# Mutating a minibinder against a Mortierellaceae phosphatase-domain protein

The target is a phosphotyrosine protein phosphatase I domain-containing protein from Mortierellaceae, or possibly one domain of it: MSSIMFACINNTGRSQMAVAFFNRHKTNPAIKGISAGTNPATEVHPVVHDIILEVGIGLTNIIPVKLTAELAQTVSTIVTMGCGEMCPFIPSVKILDWVVTDPKNKPVEVARVIRDEIEQRIKDFVAENHNCG

The starting minibinder has 84 residues: QIKLSKKQIKLLKNFYRKMMRDYRKYQKGEIKVNQKKLAKDIKDFAKEMGVKDYSDKEINSKSVDELFFNLNEVFEPLGEYFYQ

Folding the sequences together gives this model.
């Protein structure tokens, strides 16, 4: 079984939305999305929880997770979405870097735009990658 | 915990950025990495930051892949300085 990781700094916004949409839109049941943060917070950002719920995905009881070298070795690909300067060095793992606006401290309507942009990028990713879709 | 001066924090961030940039180019096949230089850079940096004093035998025996992986051991104890 292969996994794809979505990573940002706090694991409260971008990576949580990306992984939620990846697991919704993936068509290959052998592939699972996970997420982590290089400096995780204690909970998913409330605005992110709310706007993802608006599209039918619950993030209740999800706790941000530290991106360690041990965890990173369990995946085939890491998609970084602004994990800052602390992404791990794992030679066997493919790294993709997505430029994605941080929804933190944005008005909710801007956060919804970012959410929808992330979803579309996930759909494109799944469509382009045989291992995912 | 390892205490760093402001100068050392700047060196940490600069070294990380260089290592990640080189690593990504290396993974893509865009550059070749000099194993001896990388090993020396890691050894010198780890000692300067107070993380570890690698022996020459230990660090020089590692491949380029293993040296990049070794950077995780160097950076993990210093991670909090990226968020201060």
């Amino acid at each position: 079984m292969s996994s794809i990781m979505f990573a940002c700094i706090n694991n409260t916004g971008r990576s949580q939305m990306a992984v939620a949409f990846f697991n919704r839109h993936k068509t290959n049941p052998a592939i699972k999305g996970i997420s982590a943060g290089t400096n995780p917070a204690t909970e998913v950002h409330p605005v992110v929880h709310d706007i993802i719920l608006e599209v039918g995905i619950g993030l209740t009881n999800i706790i941000p997770v530290k991106l360690t070298a041990e965890l990173a070795q369990t995946v085939s690909t890491i998609v970084t979405m602004g994990c800052g300067e602390m992404c791990p060095f794992i030679p066997s793992v493919k790294i993709l870097d997505w430029v994605v606006t941080d929804p933190k401290n944005k008005p909710v309507e801007v956060a919804r735009v970012i959410r929808d942009e992330i979803e579309q990028r996930i759909k494109d990713f799944v469509a382009e990658n045989h291992n995912c879709g | 915990q390892i205490k760093l001066s402001k100068k050392q924090i700047k060196l940490l961030k600069n070294f990380y950025r260089k290592m990640m940039r080189d690593y990504r180019k290396y993974q893509k096949g865009e550059i070749k990495v000099n194993q001896k230089k990388l090993a020396k850079d890691i050894k010198d940096f780890a000692k300067e930051m107070g993380v570890k004093d690698y022996s020459d035998k230990e660090i020089n025996s590692k491949s380029v892949d293993e040296l990049f992986f070794n950077l995780n051991e160097v950076f993990e104890p210093l991670g909090e300085y990226f968020y201060q």

The site consists mostly of target loops, chiefly the stretch from G84 to V93, with T38, N39, K66, A69, Q73 and I95 around it. The binder meets this surface with helix 1, helix 4 and its terminal loop. All structures here are computed, and every binding outcome is calculated from them rather than measured. Each design is made from, and compared with, the best binder so far, called the template.

1. In the binder's terminal loop, Y83 rests against target I9, N39 and M86 and hydrogen-bonds to T38. Is there any binding benefit from Y83M? None: it is a predicted liability. The design has no reliable pose, but methionine lacks both the ring and the hydroxyl that probably support those contacts.

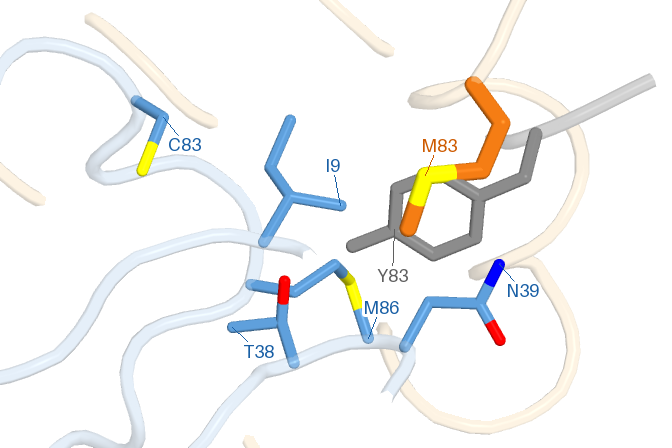
Y83M near target I9, T38, N39 and M86, with the old side chain gray, the new one orange and target residues blue. These views use one predicted model apiece and draw its polar contacts as dashes; only those that persist from model to model count as bonds in the text.

2. E76, on binder helix 4, only grazes target M86. Does the binder bind better with E76R? No, it is predicted to bind far worse, and its placement becomes uncertain. Reversing the charge may upset the local electrostatics, but so slight a contact does not explain so large a loss.

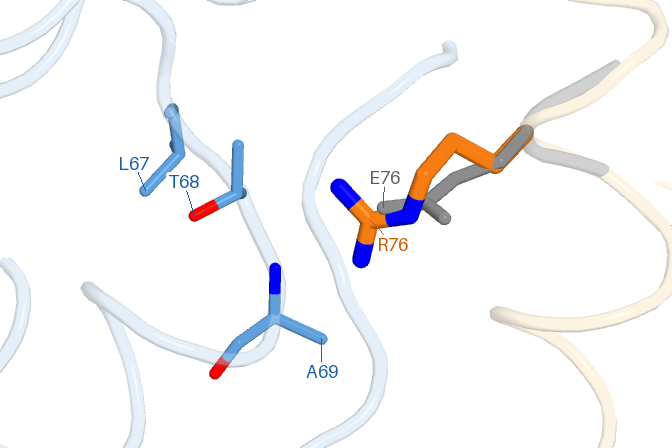
E76R laid onto the template's pose, near target L67, T68 and A69.

3. Binder L71, also on helix 4, lies against target F89. What affinity change is expected for L71E? A large decrease. No dependable pose emerges, though a likely cause is the cost of drawing a carboxylate out of water to sit where leucine covers a nonpolar ring.

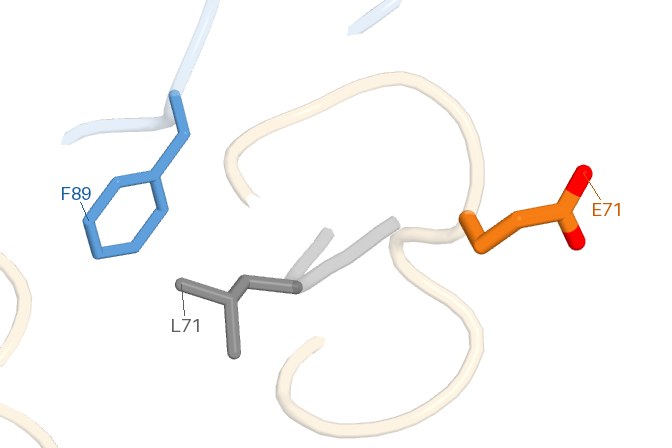
L71E laid onto the template's pose, beside target F89.

4. M20 on binder helix 1 touches target C87 and F89, while D65 on helix 4 touches target P91. Does M20F+D65I improve binding, or is it a liability? It is a predicted liability. The new side chains cannot be placed with confidence, and because they change together, this design cannot tell us which is responsible.

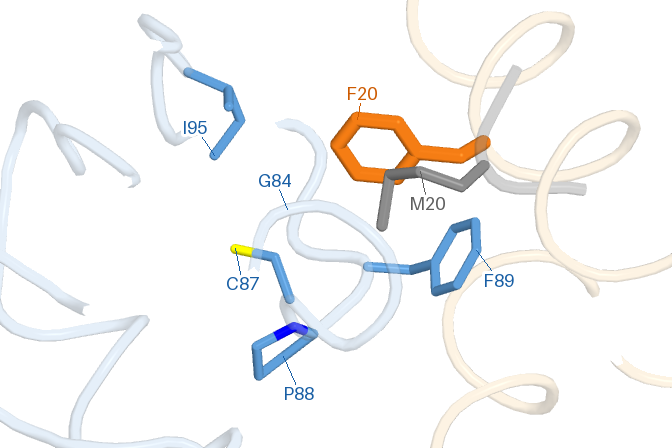
M20F among target G84, C87, P88, F89 and I95.

5. Binder Q27, on helix 1, hydrogen-bonds to the target backbone at P91 and V93. Should we expect Q27Y to leave binding intact, or change it? Expect a change, much for the worse. There is no trustworthy pose to inspect, but a bulky, rigid ring probably cannot reproduce the bonds an amide makes here.

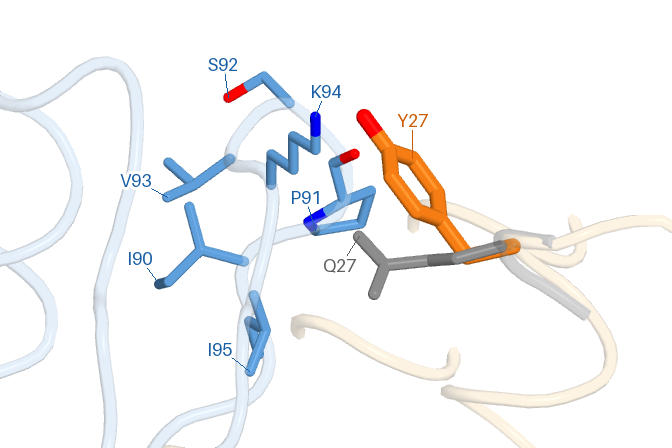
Q27Y laid onto the template's pose, along target I90 to I95.

6. Y23 on binder helix 1 leans on target F89 and P91 and hydrogen-bonds to the backbone of I90. Does Y23D make the binder stick better? No, predicted binding is far worse, and the pose is unresolved. Short, charged aspartate is presumably a poor substitute for a ring on this hydrophobic patch. The starting binder remains the template.

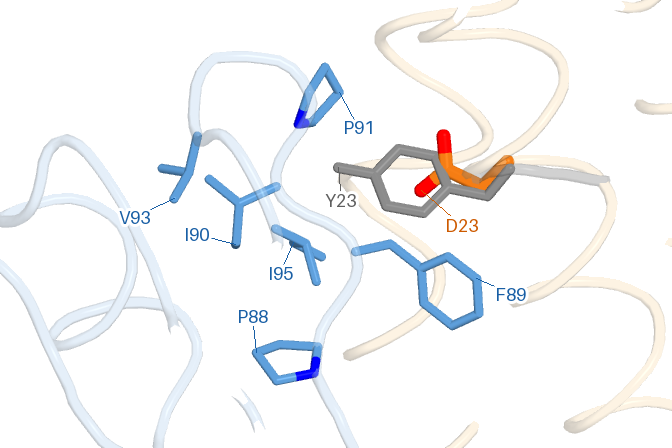
Y23D laid onto the template's pose, near target F89, I90 and P91.

7. The same binder tyrosine offers its ring to target F89 and P91 and a hydrogen bond to I90. Is there any benefit from Y23F, which removes only the hydroxyl? Yes, a large predicted benefit. F23 gives up the hydrogen bond and nestles against target F89, I90 and P91, while binder Y83 adds packing with target T38. Taken with Y23D, this suggests that the patch rewards a nonpolar ring, and that the hydroxyl's bond does not repay the cost of burying it. This design becomes the template.

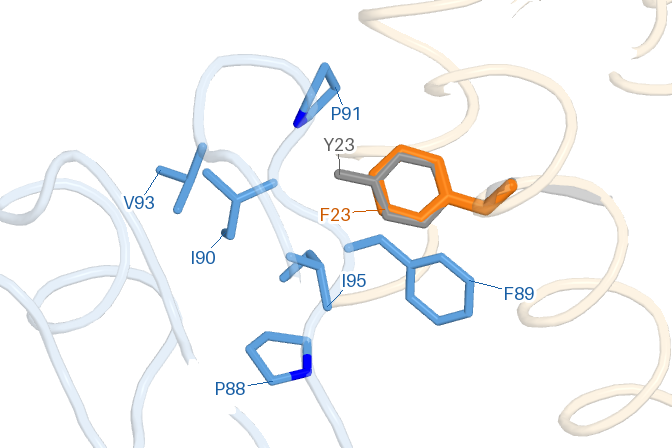
Y23F among target F89, I90, P91 and V93.

8. Binder Y16, on helix 1, spans target E85, M86 and F89 and hydrogen-bonds to the backbone of C87. Is the target bound better with Y16T? No, modelled binding is worse. T16 just brushes target E85, and binder F75 loses contact with target M86. Threonine seems too short to reach the loop's backbone.

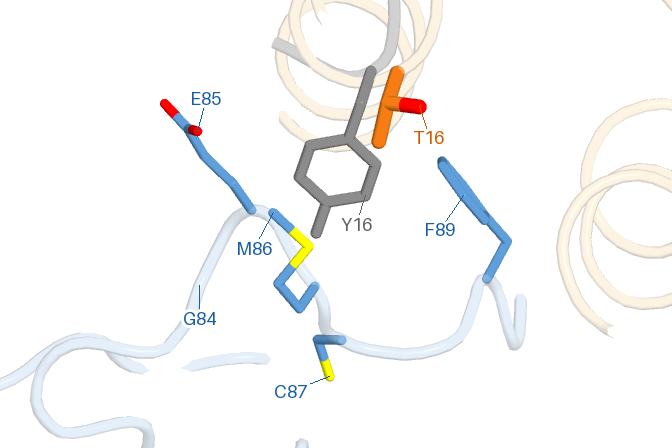
Y16T beside target E85, M86, C87 and F89.

9. G79 on binder helix 4 makes only a glancing contact with target M86. What is the expected affinity change for G79K? A decrease. K79 reaches target M86 but brings its positive charge close to target K66. Binder Y16 and Q27 gain bonds to the target backbone, yet binder F75 loses target M86, and binder Y83 loses target I9 and its bond to T38. Repulsion between the lysines plausibly unsettles this end of the interface.

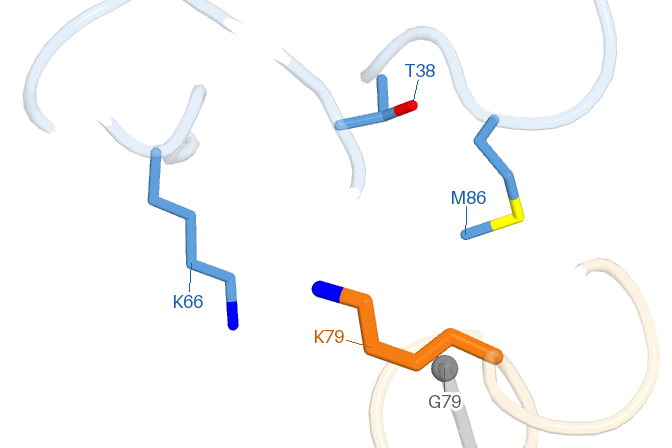
G79K near target T38, K66 and M86.

10. Binder D65 sits against target P91. Does D65V help binding, or hurt it? It is predicted to hurt badly, leaving no reliable pose. Valine might seem a natural partner for proline, and the contacts do not explain the loss. Both valine and the isoleucine in design 4 remove a charge and branch close to the backbone, which helices tolerate poorly, so either feature could matter.

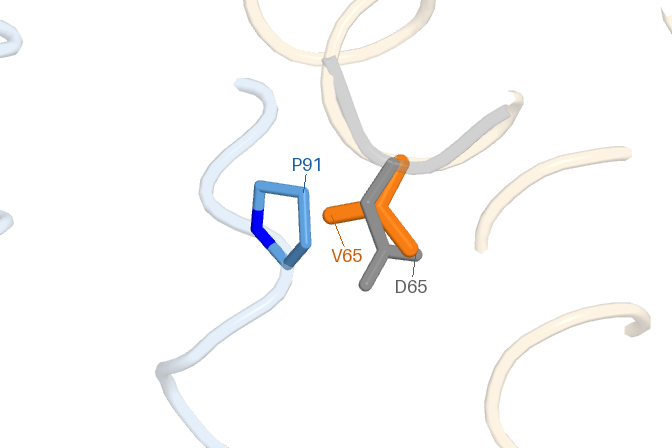
D65V laid onto the template's pose, beside target P91.

11. Binder Y16 touches target E85, M86 and F89 and bonds to the C87 backbone, while binder M20 touches target C87 and F89. Should Y16R+M20F leave binding as it is, or change it? It changes predicted binding for the better. R16 hydrogen-bonds to the target backbone at E85, M86 and C87, and F20 spreads over target G84, E85, F89 and I95. Binder R24 gains a bond to the backbone of target I95, although binder F75 and Y83 lose target M86 and I9, respectively. Arginine's hydrogen-bond donors probably suit the loop's carbonyls, and the ring may broaden the packing, but this design cannot divide the credit. Both mutations join Y23F in the template.

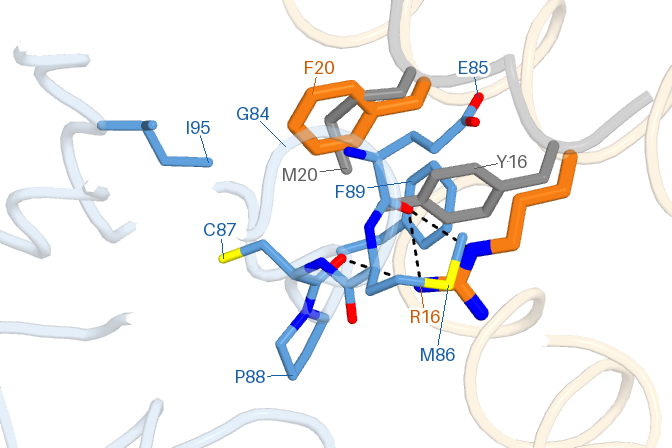
Y16R+M20F beside target G84 to F89 and I95.

12. F82, at the end of binder helix 4, now touches only target M86. Would F82I make the binder stick better? No, predicted binding stays roughly where it was. I82 scarcely reaches that methionine, which suggests the contact contributes little. The template keeps F82.

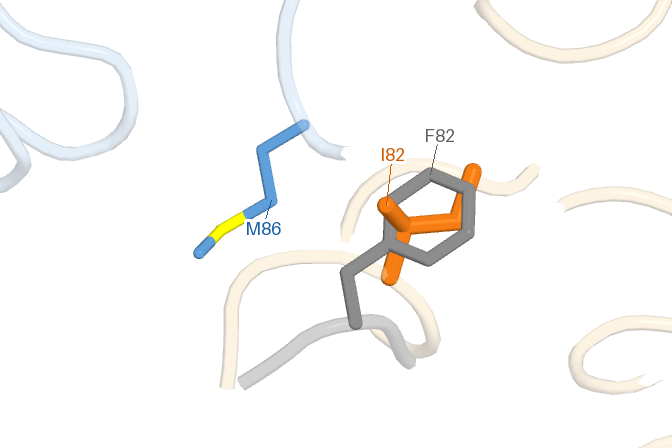
F82I beside target M86.

13. Binder Q27 bonds to the backbone of target P91 and V93, and binder F82 touches target M86. Is anything gained from Q27N+F82L? No benefit and no harm are predicted. N27 keeps the bond to target V93 and rests against P91, while L82 still meets target M86. Binder R16 gains contact with target F89, and binder R24 loses its bond to target I95. These conservative mutations appear to preserve enough of the original chemistry, though their effects could also offset each other. The template is unchanged.

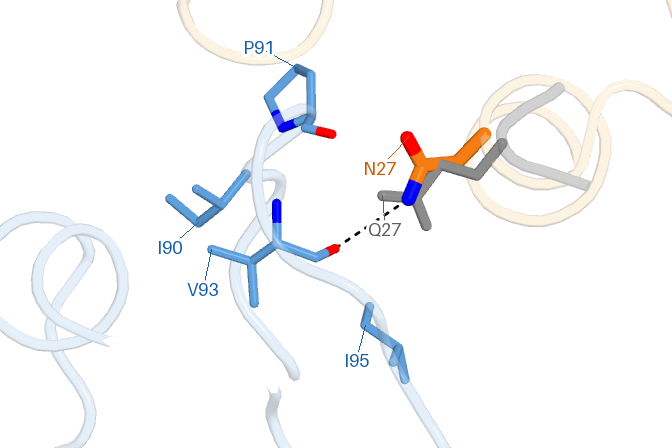
Q27N near target I90, P91, V93 and I95.

14. F69 on binder helix 4 covers target Q73, I90 and P91. Does the binder do better with F69W? No, its computed binding is worse. W69 keeps those partners and adds target A69, but binder F20 loses target I95. The larger ring may shift the fit across the interface, so that an added contact brings no net gain.

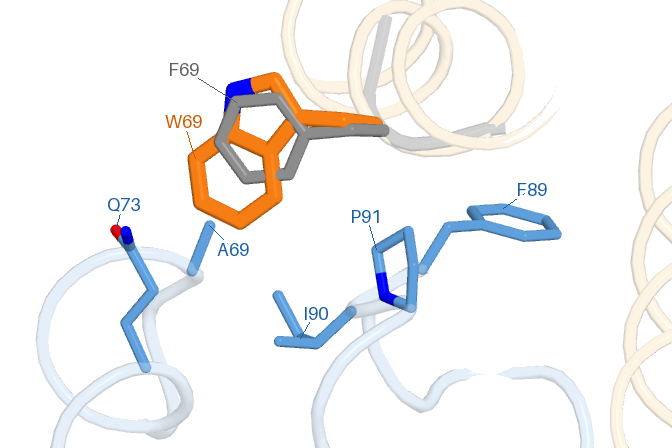
F69W among target A69, Q73, I90 and P91.

15. In the current template, binder G79 has no consistent contact with the target. What affinity change should we expect from G79E? An increase. E79 forms a salt bridge with target K66, and binder R16 gains packing against target E85. Since lysine at position 79 fares worse, complementary charge is a likelier explanation than simply giving glycine a side chain. G79E is carried into the template.

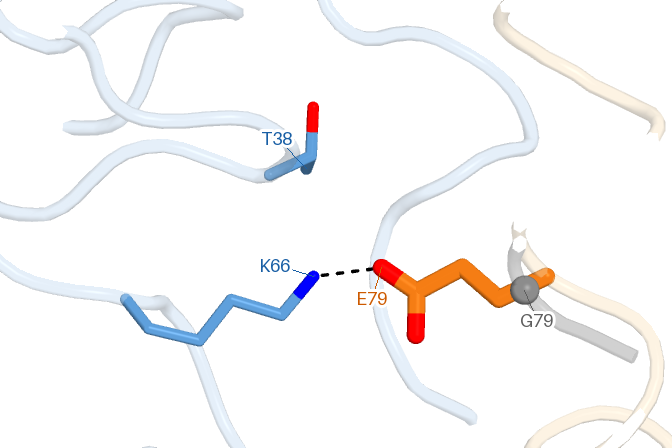
G79E near target T38 and K66.

16. Binder M19 on helix 1 and L71 on helix 4 both press against target F89. Is M19D+L71F an improvement, or a liability? It is a severe predicted liability. Both new residues still touch target F89, and binder Q27, F68 and N72 gain contacts, but binder R16 loses its packing with target E85 and M86 and its bond to M86. A carboxylate beside the target's ring is a plausible cause, as with L71E, though crowding by F71 cannot be excluded.

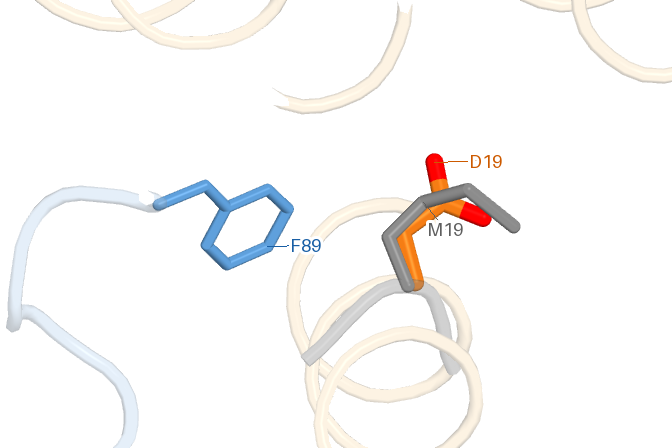
M19D beside target F89.

17. N72 on binder helix 4 touches target A69 and F89 and hydrogen-bonds to the F89 backbone. Will N72W leave binding intact, or alter it? It alters predicted binding greatly, for the worse. W72 lies on target M86, C87 and P88 instead, without that bond. Binder F23 and Q27 gain contacts with target I95, but binder R16 loses its bonds to target M86 and C87, and binder F20 loses C87 too. The bulky indole probably intrudes on the part of the loop that helix 1 holds.

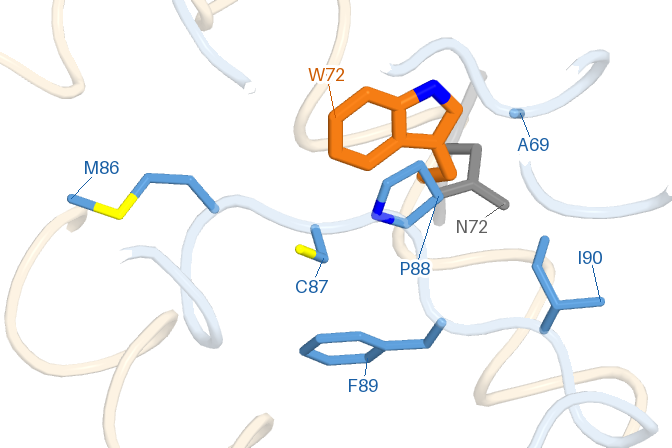
N72W near target A69, M86, C87, P88 and F89.

18. Binder R16 bonds to the backbone of target E85, M86 and C87 and lies against E85, M86 and F89. Does restoring tyrosine with R16Y make the binder stick better? No, it makes predicted binding worse. Y16 keeps the same packing partners but lacks the bond to target E85. Binder R17 and F20 also lose packing with that glutamate, while binder F75, E79 and F82 gain contacts on the loop. This single mutation shows that arginine contributes in this template, perhaps through its fuller engagement of the target backbone.

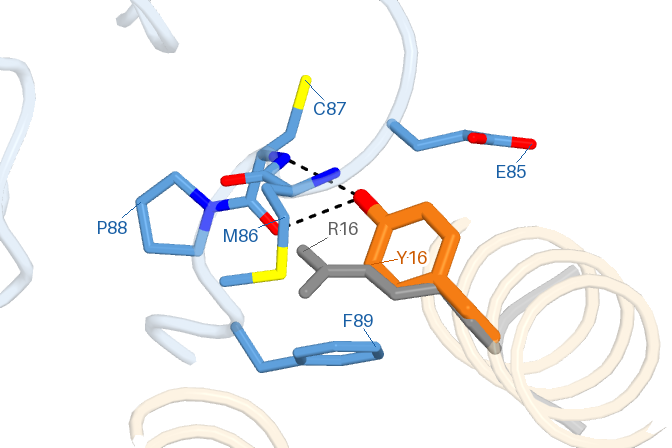
R16Y beside target E85, M86, C87 and F89.

The best overall is design 15, which carries Y16R+M20F+Y23F+G79E. Its interface is modelled with confidence, and it is predicted to bind far better than the starting binder.

Its sequence is: QIKLSKKQIKLLKNFRRKMFRDFRKYQKGEIKVNQKKLAKDIKDFAKEMGVKDYSDKEINSKSVDELFFNLNEVFEPLEEYFYQ

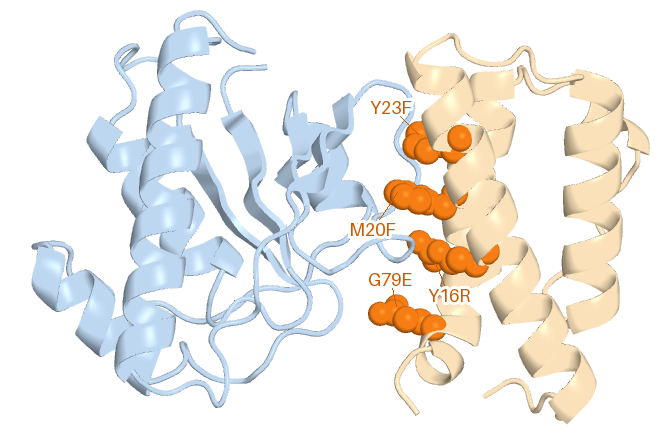
The final complex, with the target pale blue, the binder pale orange and the side chains that differ from the start as orange spheres.

The predictions favor a binder that surrounds target F89, I90 and P91 with nonpolar side chains. Phenylalanine at binder position 23 is the clearest preference, supported by M19, F69 and L71. Binder F20 fits this cluster too, although it is never tested alone.

Around that core, they favor polar groups matched to their partners. On the binder, this means arginine at 16, asparagine at 72 and an amide at 27 to bond to the target backbone, glutamate at 79 to pair with target K66, and tyrosine at 83 to meet target T38. Binder position 82 appears to tolerate smaller hydrophobic residues, while D65 and E76 are best kept, for reasons their contacts leave unclear.

The predictions argue against acidic side chains beside target F89, positive charge at binder positions 76 or 79, a short side chain at 16, and bulkier aromatic replacements at 27, 69 or 72.